# Side-chain changes in a nanobody designed against MalR

The target is the putative regulatory protein MalR.

Target sequence: MIDFESKFGKCPMYYTMSAVEGKWKWIILWEIYKAEVIRYNKLREELQPIAHKTLSKQLKELETSKLIHREQYNEVPPKVEYSLTNEGKTLIPILELMYQWGEKHIPKKE

Starting nanobody, numbered sequentially rather than by an antibody scheme: DVQLVESGGGVVQPGGSLRLSCVASGYTSSILIIGWYRQAPGKEREKVAHIAKSGFILYADSAKGRFTISRDESKNTVYLQMNSLRPEDTAAYYCRALMKEGNYGYWGQGTLVTVSS

Here is the predicted structure of the unmutated complex.
Amino acid sequence: MIDFESKFGKCPMYYTMSAVEGKWKWIILWEIYKAEVIRYNKLREELQPIAHKTLSKQLKELETSKLIHREQYNEVPPKVEYSLTNEGKTLIPILELMYQWGEKHIPKKE
Amino acid sequence: DVQLVESGGGVVQPGGSLRLSCVASGYTSSILIIGWYRQAPGKEREKVAHIAKSGFILYADSAKGRFTISRDESKNTVYLQMNSLRPEDTAAYYCRALMKEGNYGYWGQGTLVTVSS
Repeated sequence: MIDFESKFGKCPMYYTMSAVEGKWKWIILWEIYKAEVIRYNKLREELQPIAHKTLSKQLKELETSKLIHREQYNEVPPKVEYSLTNEGKTLIPILELMYQWGEKHIPKKE
Repeated sequence: DVQLVESGGGVVQPGGSLRLSCVASGYTSSILIIGWYRQAPGKEREKVAHIAKSGFILYADSAKGRFTISRDESKNTVYLQMNSLRPEDTAAYYCRALMKEGNYGYWGQGTLVTVSS
């Protein structure tokens, strides 16, 4: 069995992939980038069929990684909003390039 | 600090065109994204379009095909060319800059666009 630590321990590409891991985190970052500030319920609507538990976990991980900022307003019912942190904003050029590549390569049949 | 000054609003008939301008001054090198929002009476402010420092452009669905955002870097000015205007485009139009650092962006004072016959 290949030991990832011995092979990839100092690889910048592996570090980046690990920091934003899974199928949901890049899409979440993209939706927050588009909206600049987005409510939890709106984010969940944009990402259907994502489950509540899955979305909440992904958002907590991104917050713990200091890539997004969570703001809760003390009203009834509570309003929770998400935005990119200063560190999260450093990913914007990457998000733009991912979008541009996808836009260019999505099949245009239909 | 960044200051944003909009101009170019006015009254126009349906089907007409207007070009809005937003002149940025101050510490403009830290702007990541600059663009346009609008707010119609009784409605929430909504994004219309933005242009990133990289040149990446994003349009709201309501603006695609009718509005064009562009930038003249030598004048620190961002334009919104609005064609085929409709009564529902009536709103106050605001320039907004998202900064590289900080939780707050900057807003202009707004310019009024009225589309009516």

All structures and effects described here come from computation, and none was measured by experiment.

## The CDR2 and CDR3 loops

The first round makes the change Phe56Val in the binder's CDR2, and predicted affinity falls far below that of the running best, here the starting design. The original ring lies against the target's Trp30, Tyr33, Glu96, Tyr99 and Gln100, whereas the valine variant cannot be placed reliably on the target. A short, branched side chain probably cannot cover this broad, partly aromatic patch. Phe56 stays.

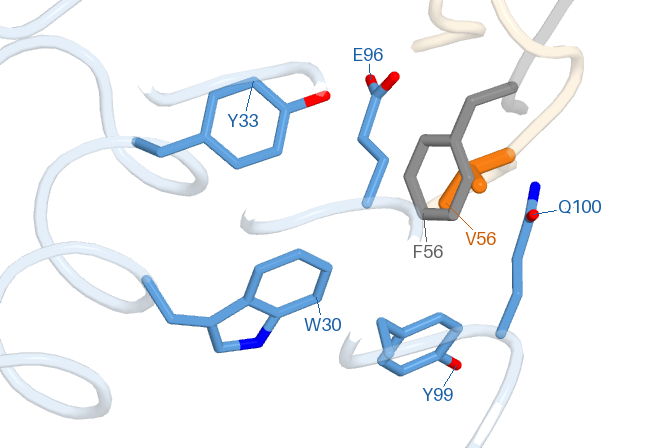
Phe56Val beside the target's Trp30, Tyr33, Glu96, Tyr99 and Gln100, with the old side chain in gray, the new one in orange and target residues in blue. The close-ups each come from a single predicted structure, whose polar contacts are dashed; the text goes by what most predictions agree on, which may be fewer bonds.

In the second round, Phe56Tyr/Met99Trp/Gly102Glu is expected to weaken binding greatly. In the starting design, the backbone of the binder's Met99 hydrogen-bonds to the target's Lys89, and that of Gly102 to Asn86 and Lys89. The variant has no dependable bound arrangement. Larger side chains might disturb the CDR3 shape that presents these backbone groups, but their effect cannot be separated from that of the tyrosine. None is kept.

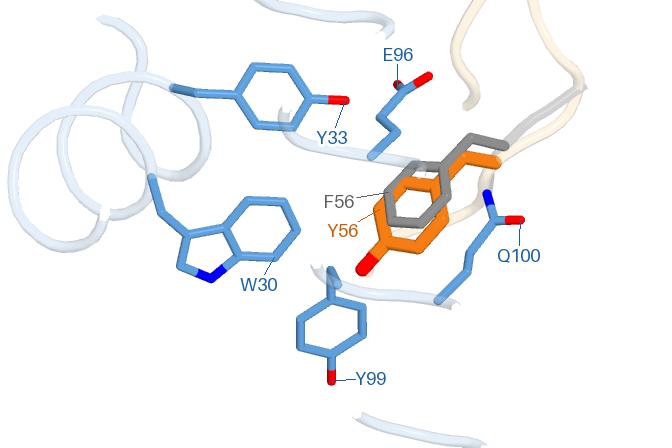
Phe56Tyr with the target's Trp30, Tyr33, Glu96, Tyr99 and Gln100.

The third round, Ser54Pro/Leu98Phe/Lys100Tyr, gives a much worse predicted binder. Beforehand, the binder's Ser54 hydrogen-bonds to the target's Glu96, Leu98 rests against the target's Lys89, and Lys100 only grazes its Asn86 and Lys89. Proline constrains the backbone and the aromatic rings add bulk to CDR3. Either could be disruptive, but with the variant's position uncertain, the cause remains open. The starting design stands.

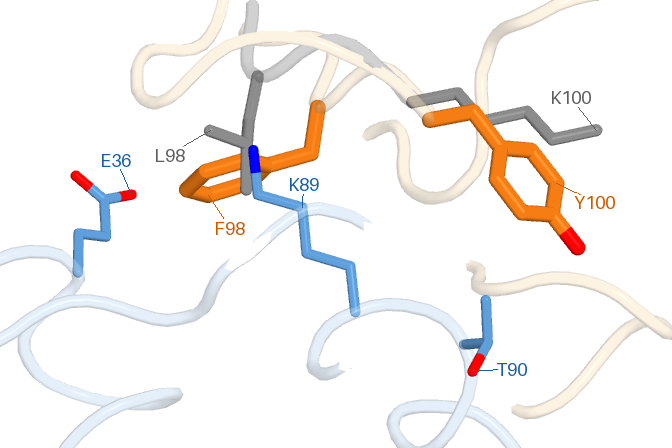
Leu98Phe and Lys100Tyr with the target's Glu36, Lys89 and Thr90.

Against the running best, the fourth round's Ala52His/Met99Ile/Gly102His likely loses on binding by a wide margin. It enlarges the binder's Ala52, which just reaches the target's Glu96, and again replaces the CDR3 residues whose backbones hold the target's Asn86 and Lys89. No convincing complex emerges, and the changes are dropped. Glycine can adopt backbone angles that other residues resist, so its loss may matter both here and in the second round, although neither isolates it.

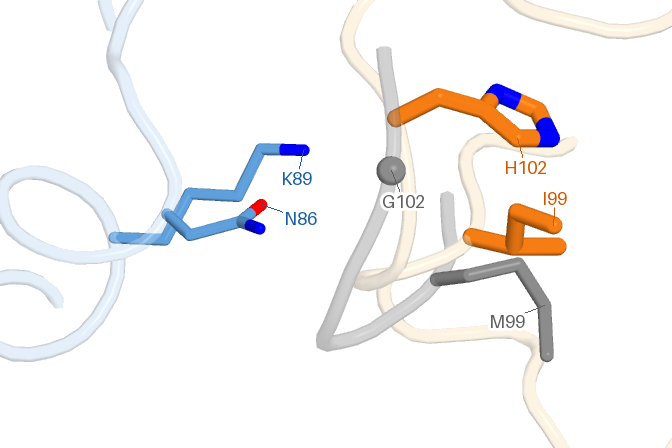
Gly102His and Met99Ile with the target's Asn86 and Lys89.

## CDR1 and the surface around the target's Tyr33

In the fifth round, binding strength for the Leu32Phe/Lys100Gln variant seems higher than for the running best. The binder's Leu32 in CDR1 meets only the target's Lys89, while phenylalanine also reaches Tyr33 and Ile92. A flat, nonpolar ring plausibly suits this surface of aromatic and aliphatic carbon. The binder's new Gln100 gains a backbone hydrogen bond to the target's Lys89.

Nearby, the binder's Leu98 settles against the target's Glu36, Ile33 leaves the target's Tyr33, and framework Lys47 loses its salt bridge to the target's Glu36. The credit belongs to the pair of changes, and both are carried forward in the new running best.

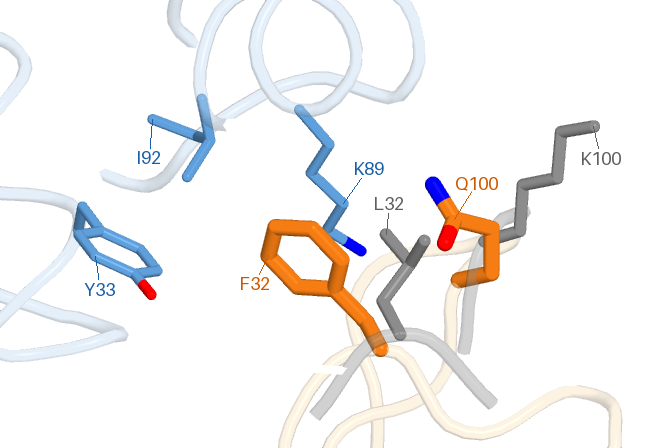
Leu32Phe and Lys100Gln with the target's Tyr33, Lys89 and Ile92.

The sixth round introduces Phe32Tyr/Leu98Met, and modelled affinity drops sharply relative to the running best. The binder's Tyr32 keeps the target's Ile92 but gives up Tyr33 and Lys89, while Met98 lies against the target's Glu36 as leucine does. The binder's Ile33 regains the target's Tyr33 and Leu58 reaches its Trp30, without making up the difference. The lost contacts suggest that the added hydroxyl fits poorly, though methionine may contribute. Both changes are discarded.

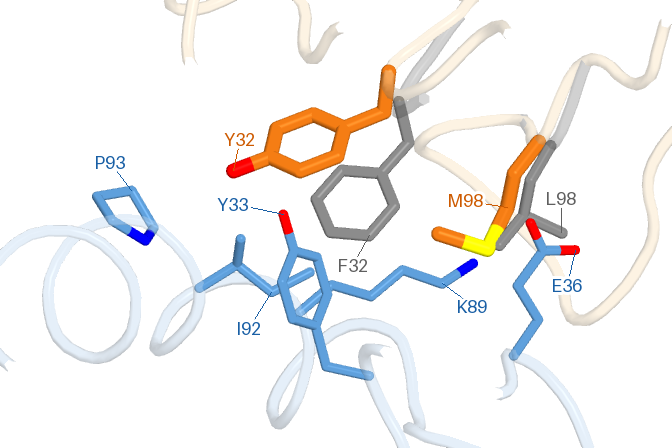
Phe32Tyr and Leu98Met with the target's Tyr33, Glu36, Lys89, Ile92 and Pro93.

Ile33Gln, the seventh round, is expected to weaken binding. The binder's isoleucine sits against the target's Glu36, whereas glutamine only brushes Glu36 and Tyr33. The effect spreads: the binder's Phe32 loses the target's Tyr33 and Lys89, and Met99 loses its backbone bond to that lysine, even as Leu58 gains the target's Trp30. A branched residue at binder position 33 may help to position its neighbours, so that the longer, flexible glutamine does harm indirectly. Isoleucine is retained.

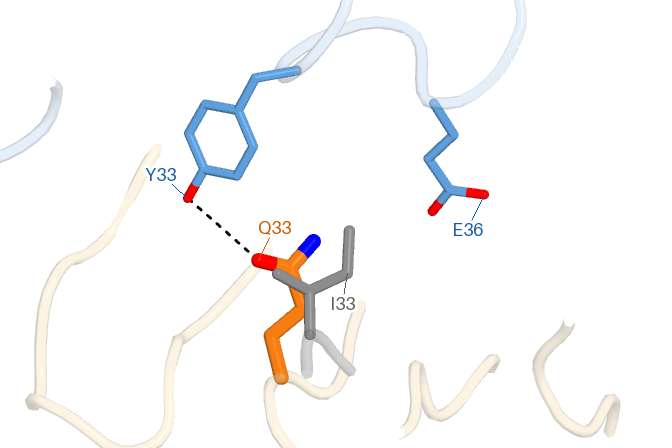
Ile33Gln with the target's Tyr33 and Glu36.

## CDR3 and its neighbours

The eighth round, Asn103Asp, brings essentially no change in predicted binding. The binder's Asn103 hydrogen-bonds to Ser83 on a strand of the target, while aspartate makes no lasting contact. The bond appears to be worth little, perhaps because water can satisfy the same groups. The running best is unchanged.

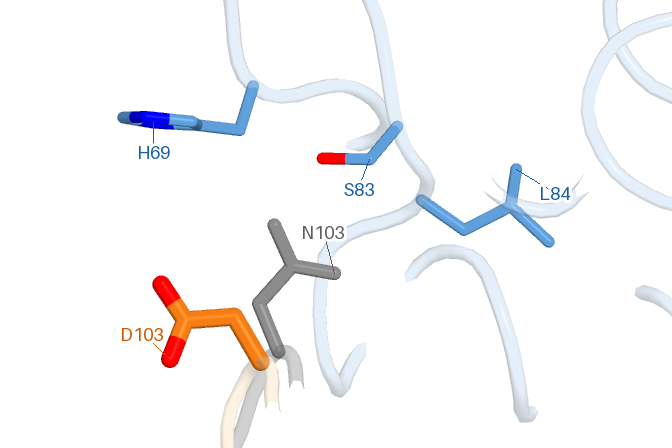
Asn103Asp with the target's His69, Ser83 and Leu84.

Against the running best, the ninth round's Asn103Thr likely ties on binding. Threonine also forgoes the hydrogen bond and only skims the target's Ser83 and Leu84. Since charged and neutral replacements fare alike, this binder position seems to bear little load. Asn103 remains.

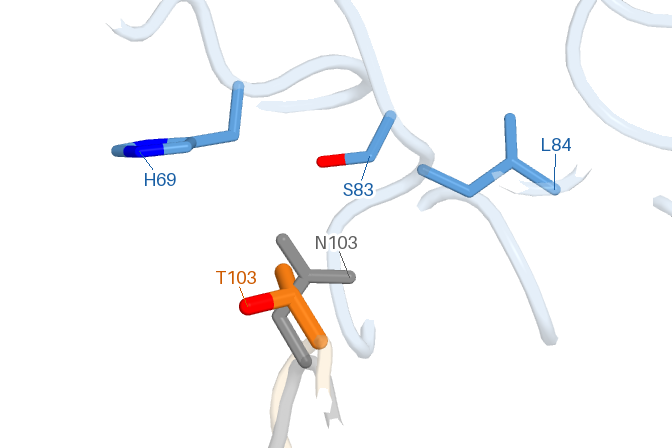
Asn103Thr with the target's His69, Ser83 and Leu84.

In the tenth round, binding strength for Ser54Thr/Leu98Gly/Gln100Lys seems lower than for the running best. The binder's Thr54 preserves the hydrogen bond to the target's Glu96, but Gly98 hardly reaches Glu36, and Lys100 lacks the backbone bond to Lys89. The binder's Phe32 also parts from the target's Tyr33. In exchange, its Ile33, Lys47 and Leu58 engage the target's Tyr33, Glu36 and Trp30, respectively, with Lys47 restoring the salt bridge. The CDR3 changes are the likelier cause, since each sheds a contact, but neither is tested alone. The variant is set aside.

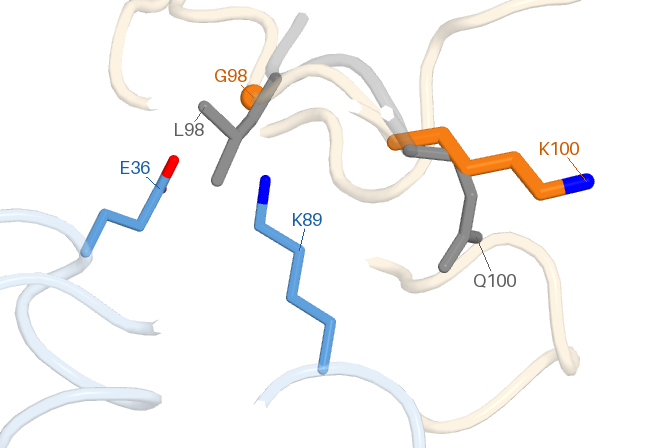
Gln100Lys and Leu98Gly with the target's Glu36 and Lys89.

## CDR2 and the target's Glu96

The eleventh round makes Phe56Tyr alone, and predicted affinity roughly matches the running best. At this stage the binder's Phe56 contacts the target's Trp30, Glu96, Tyr99 and Gln100, and tyrosine keeps all but Tyr99. Set beside the valine result, this suggests that the site needs a large ring and tolerates a hydroxyl. It also points to the CDR3 changes as the trouble in the second round, although the background differs. Phe56 is kept.

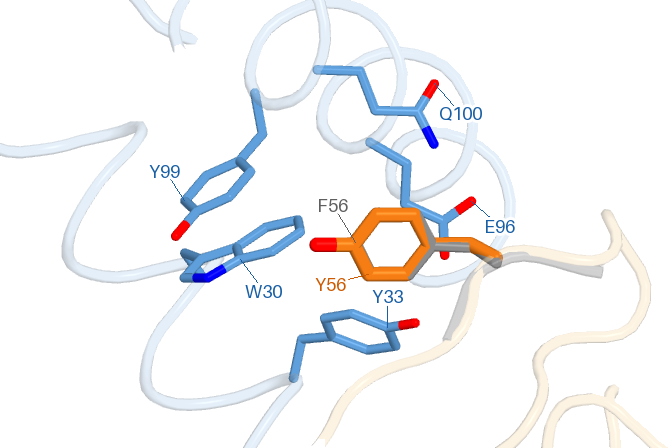
Phe56Tyr alone, with the target's Trp30, Tyr33, Glu96, Tyr99 and Gln100.

The twelfth round's Phe32Gln/Ser54His/Leu98Gln is expected to weaken binding severely. It removes the binder's ring from the target's Tyr33, Lys89 and Ile92, replaces the leucine beside the target's Glu36, and puts a bulkier residue next to its Glu96. The variant finds no trustworthy position on the target. Trading nonpolar surface for amides is a plausible cause, though histidine could also crowd the site. Nothing is carried forward.

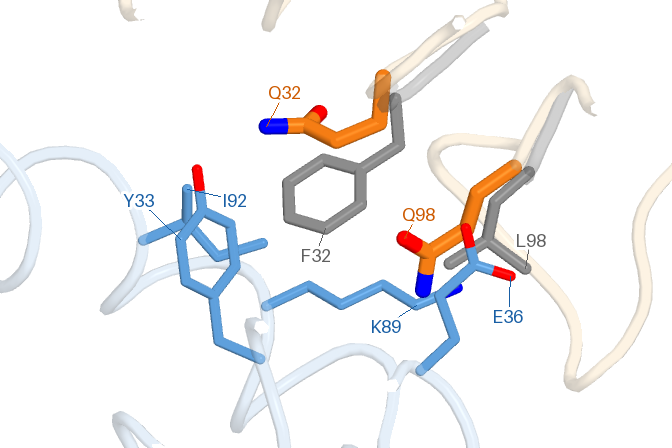
Phe32Gln and Leu98Gln with the target's Tyr33, Glu36, Lys89 and Ile92.

Ser54Ala, in the thirteenth round, yields no appreciable change in computed binding. Alanine cannot make serine's hydrogen bond to the target's Glu96 and has no steady partner. That bond therefore seems dispensable, and its loss alone is unlikely to explain the variants containing proline or histidine here. The binder keeps Ser54.

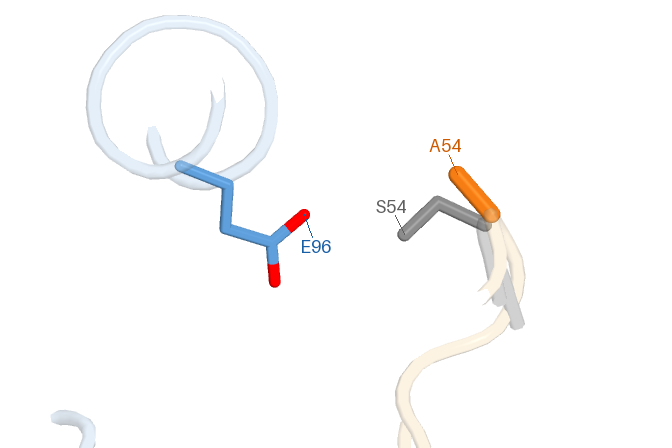
Ser54Ala with the target's Glu96.

Against the running best, the fourteenth round's Ala52Ser likely wins on binding. The binder's alanine makes only glancing contact with the target's Tyr33 and Glu96, whereas serine hydrogen-bonds to Glu96. Its hydroxyl offers the carboxylate a donor with little added bulk, which probably accounts for the gain. The contacts do not show why this bond should matter more than the one from position 54. Ser52 joins the running best.

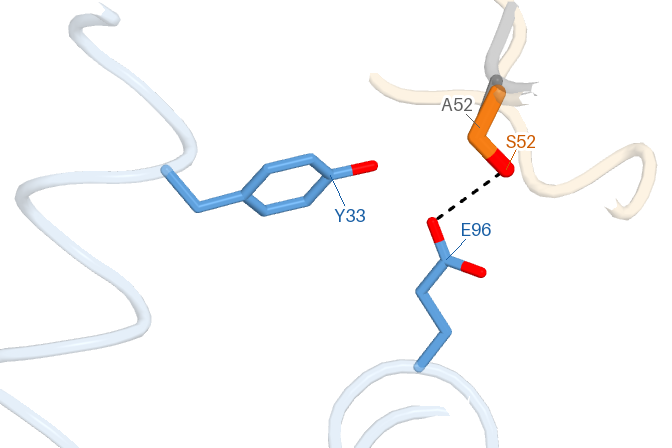
Ala52Ser with the target's Tyr33 and Glu96.

## The loops along the target's Asn86 to Glu96 helix

In the fifteenth round, binding strength for Leu58Arg/Gln100Leu/Glu101Ile seems far lower than for the running best. Before the changes, the binder's Leu58 lies against the target's Lys34, and Glu101 against its Asn86. The binder's Gln100 now only grazes the target's Asn86 and Lys89, so its earlier backbone bond is not a constant feature. The variant cannot be positioned with confidence. Arginine may be repelled by the target's Lys34, and nonpolar residues may suit the polar surroundings of CDR3 poorly, but these possibilities are not separated. None of the changes is adopted.

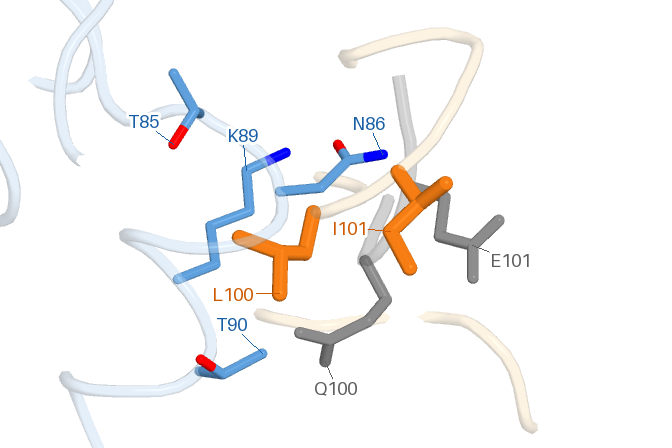
Gln100Leu and Glu101Ile, laid onto the earlier design's pose, with the target's Thr85, Asn86, Lys89 and Thr90.

The sixteenth round combines Ser30Gly/Ile33Thr/Ser54Thr, and predicted affinity rises relative to the running best. The binder's Thr54 keeps the hydrogen bond to the target's Glu96 and adds packing against Pro93, plausibly through its extra methyl group. Binder position 30 has no persistent contact before or after, and Thr33 trades isoleucine's contact with the target's Glu36 for a light touch on Glu36 and Tyr33. Unlike glutamine, threonine retains isoleucine's branching near the backbone, which may be why it is tolerated.

The Pro93 contact is the visible gain, but Thr54 also appears in the tenth round's weaker predicted binder and cannot take sole credit. All three changes enter the running best.

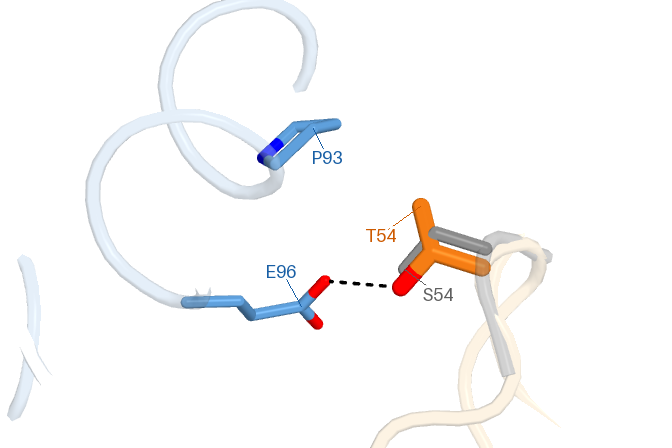
Ser54Thr with the target's Pro93 and Glu96.

In the seventeenth round, Gln100Trp is expected to weaken binding. The binder's glutamine lightly touches the target's Asn86, Lys89 and Thr90, whereas tryptophan presses against Lys89 and forms a backbone hydrogen bond to it. These closer contacts do not explain the decline, and the binder keeps Gln100.

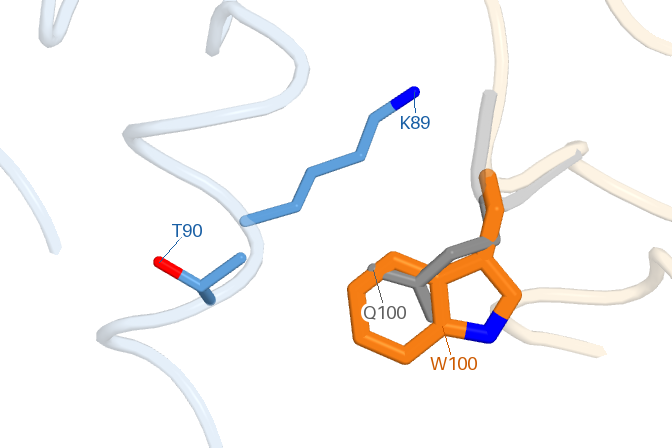
Gln100Trp with the target's Lys89 and Thr90.

## The interface as a whole

The best design overall comes from the sixteenth round and differs from the start by Ser30Gly/Leu32Phe/Ile33Thr/Ala52Ser/Ser54Thr/Lys100Gln. It is predicted to bind far better than the starting nanobody, with moderate confidence in the modelled interface.

Final sequence: DVQLVESGGGVVQPGGSLRLSCVASGYTSGIFTIGWYRQAPGKEREKVAHISKTGFILYADSAKGRFTISRDESKNTVYLQMNSLRPEDTAAYYCRALMQEGNYGYWGQGTLVTVSS

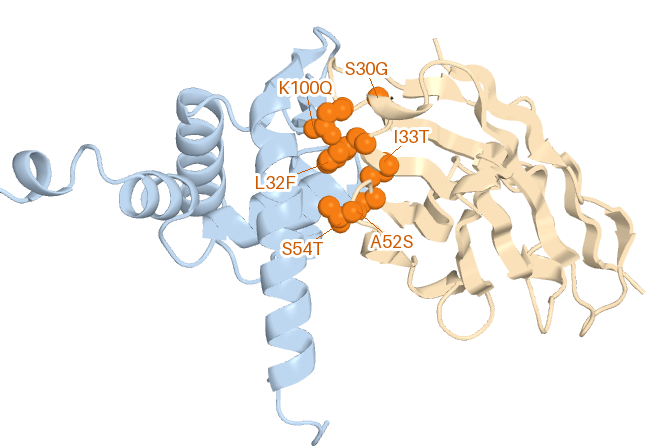
The whole final complex, with the target in pale blue, the binder in pale orange and side chains that differ from the start as orange spheres.

The predictions favor a binder built around aromatic rings at positions 32 and 56. Phe32 covers the target's Tyr33, Lys89 and Ile92, while position 56 accepts phenylalanine or tyrosine against the target's Trp30, Glu96 and Gln100. Small hydroxyl-bearing residues suit the target's Glu96, with the clearest evidence for the binder's Ser52 and some for Thr54, which also meets the target's Pro93.

In CDR3, they favor keeping Met99 and Gly102, whose backbones hold the target's Lys89 and, for Gly102, Asn86, along with Leu98 beside the target's Glu36. The binder's Leu58 rests on the target's Lys34. Its Tyr37 and Arg96 bond to the target's Glu36, Lys47 to the Lys34 backbone and His50 to Tyr33, although these positions are never varied. Binder position 103 appears forgiving.

The predictions disfavor valine at binder position 56, glutamine at 33 and tryptophan at 100. On weaker evidence from combined changes, they also argue against polar replacements for Phe32, bulky residues at 52, 54 or 102, proline at 54, and a positive charge facing the target's Lys34.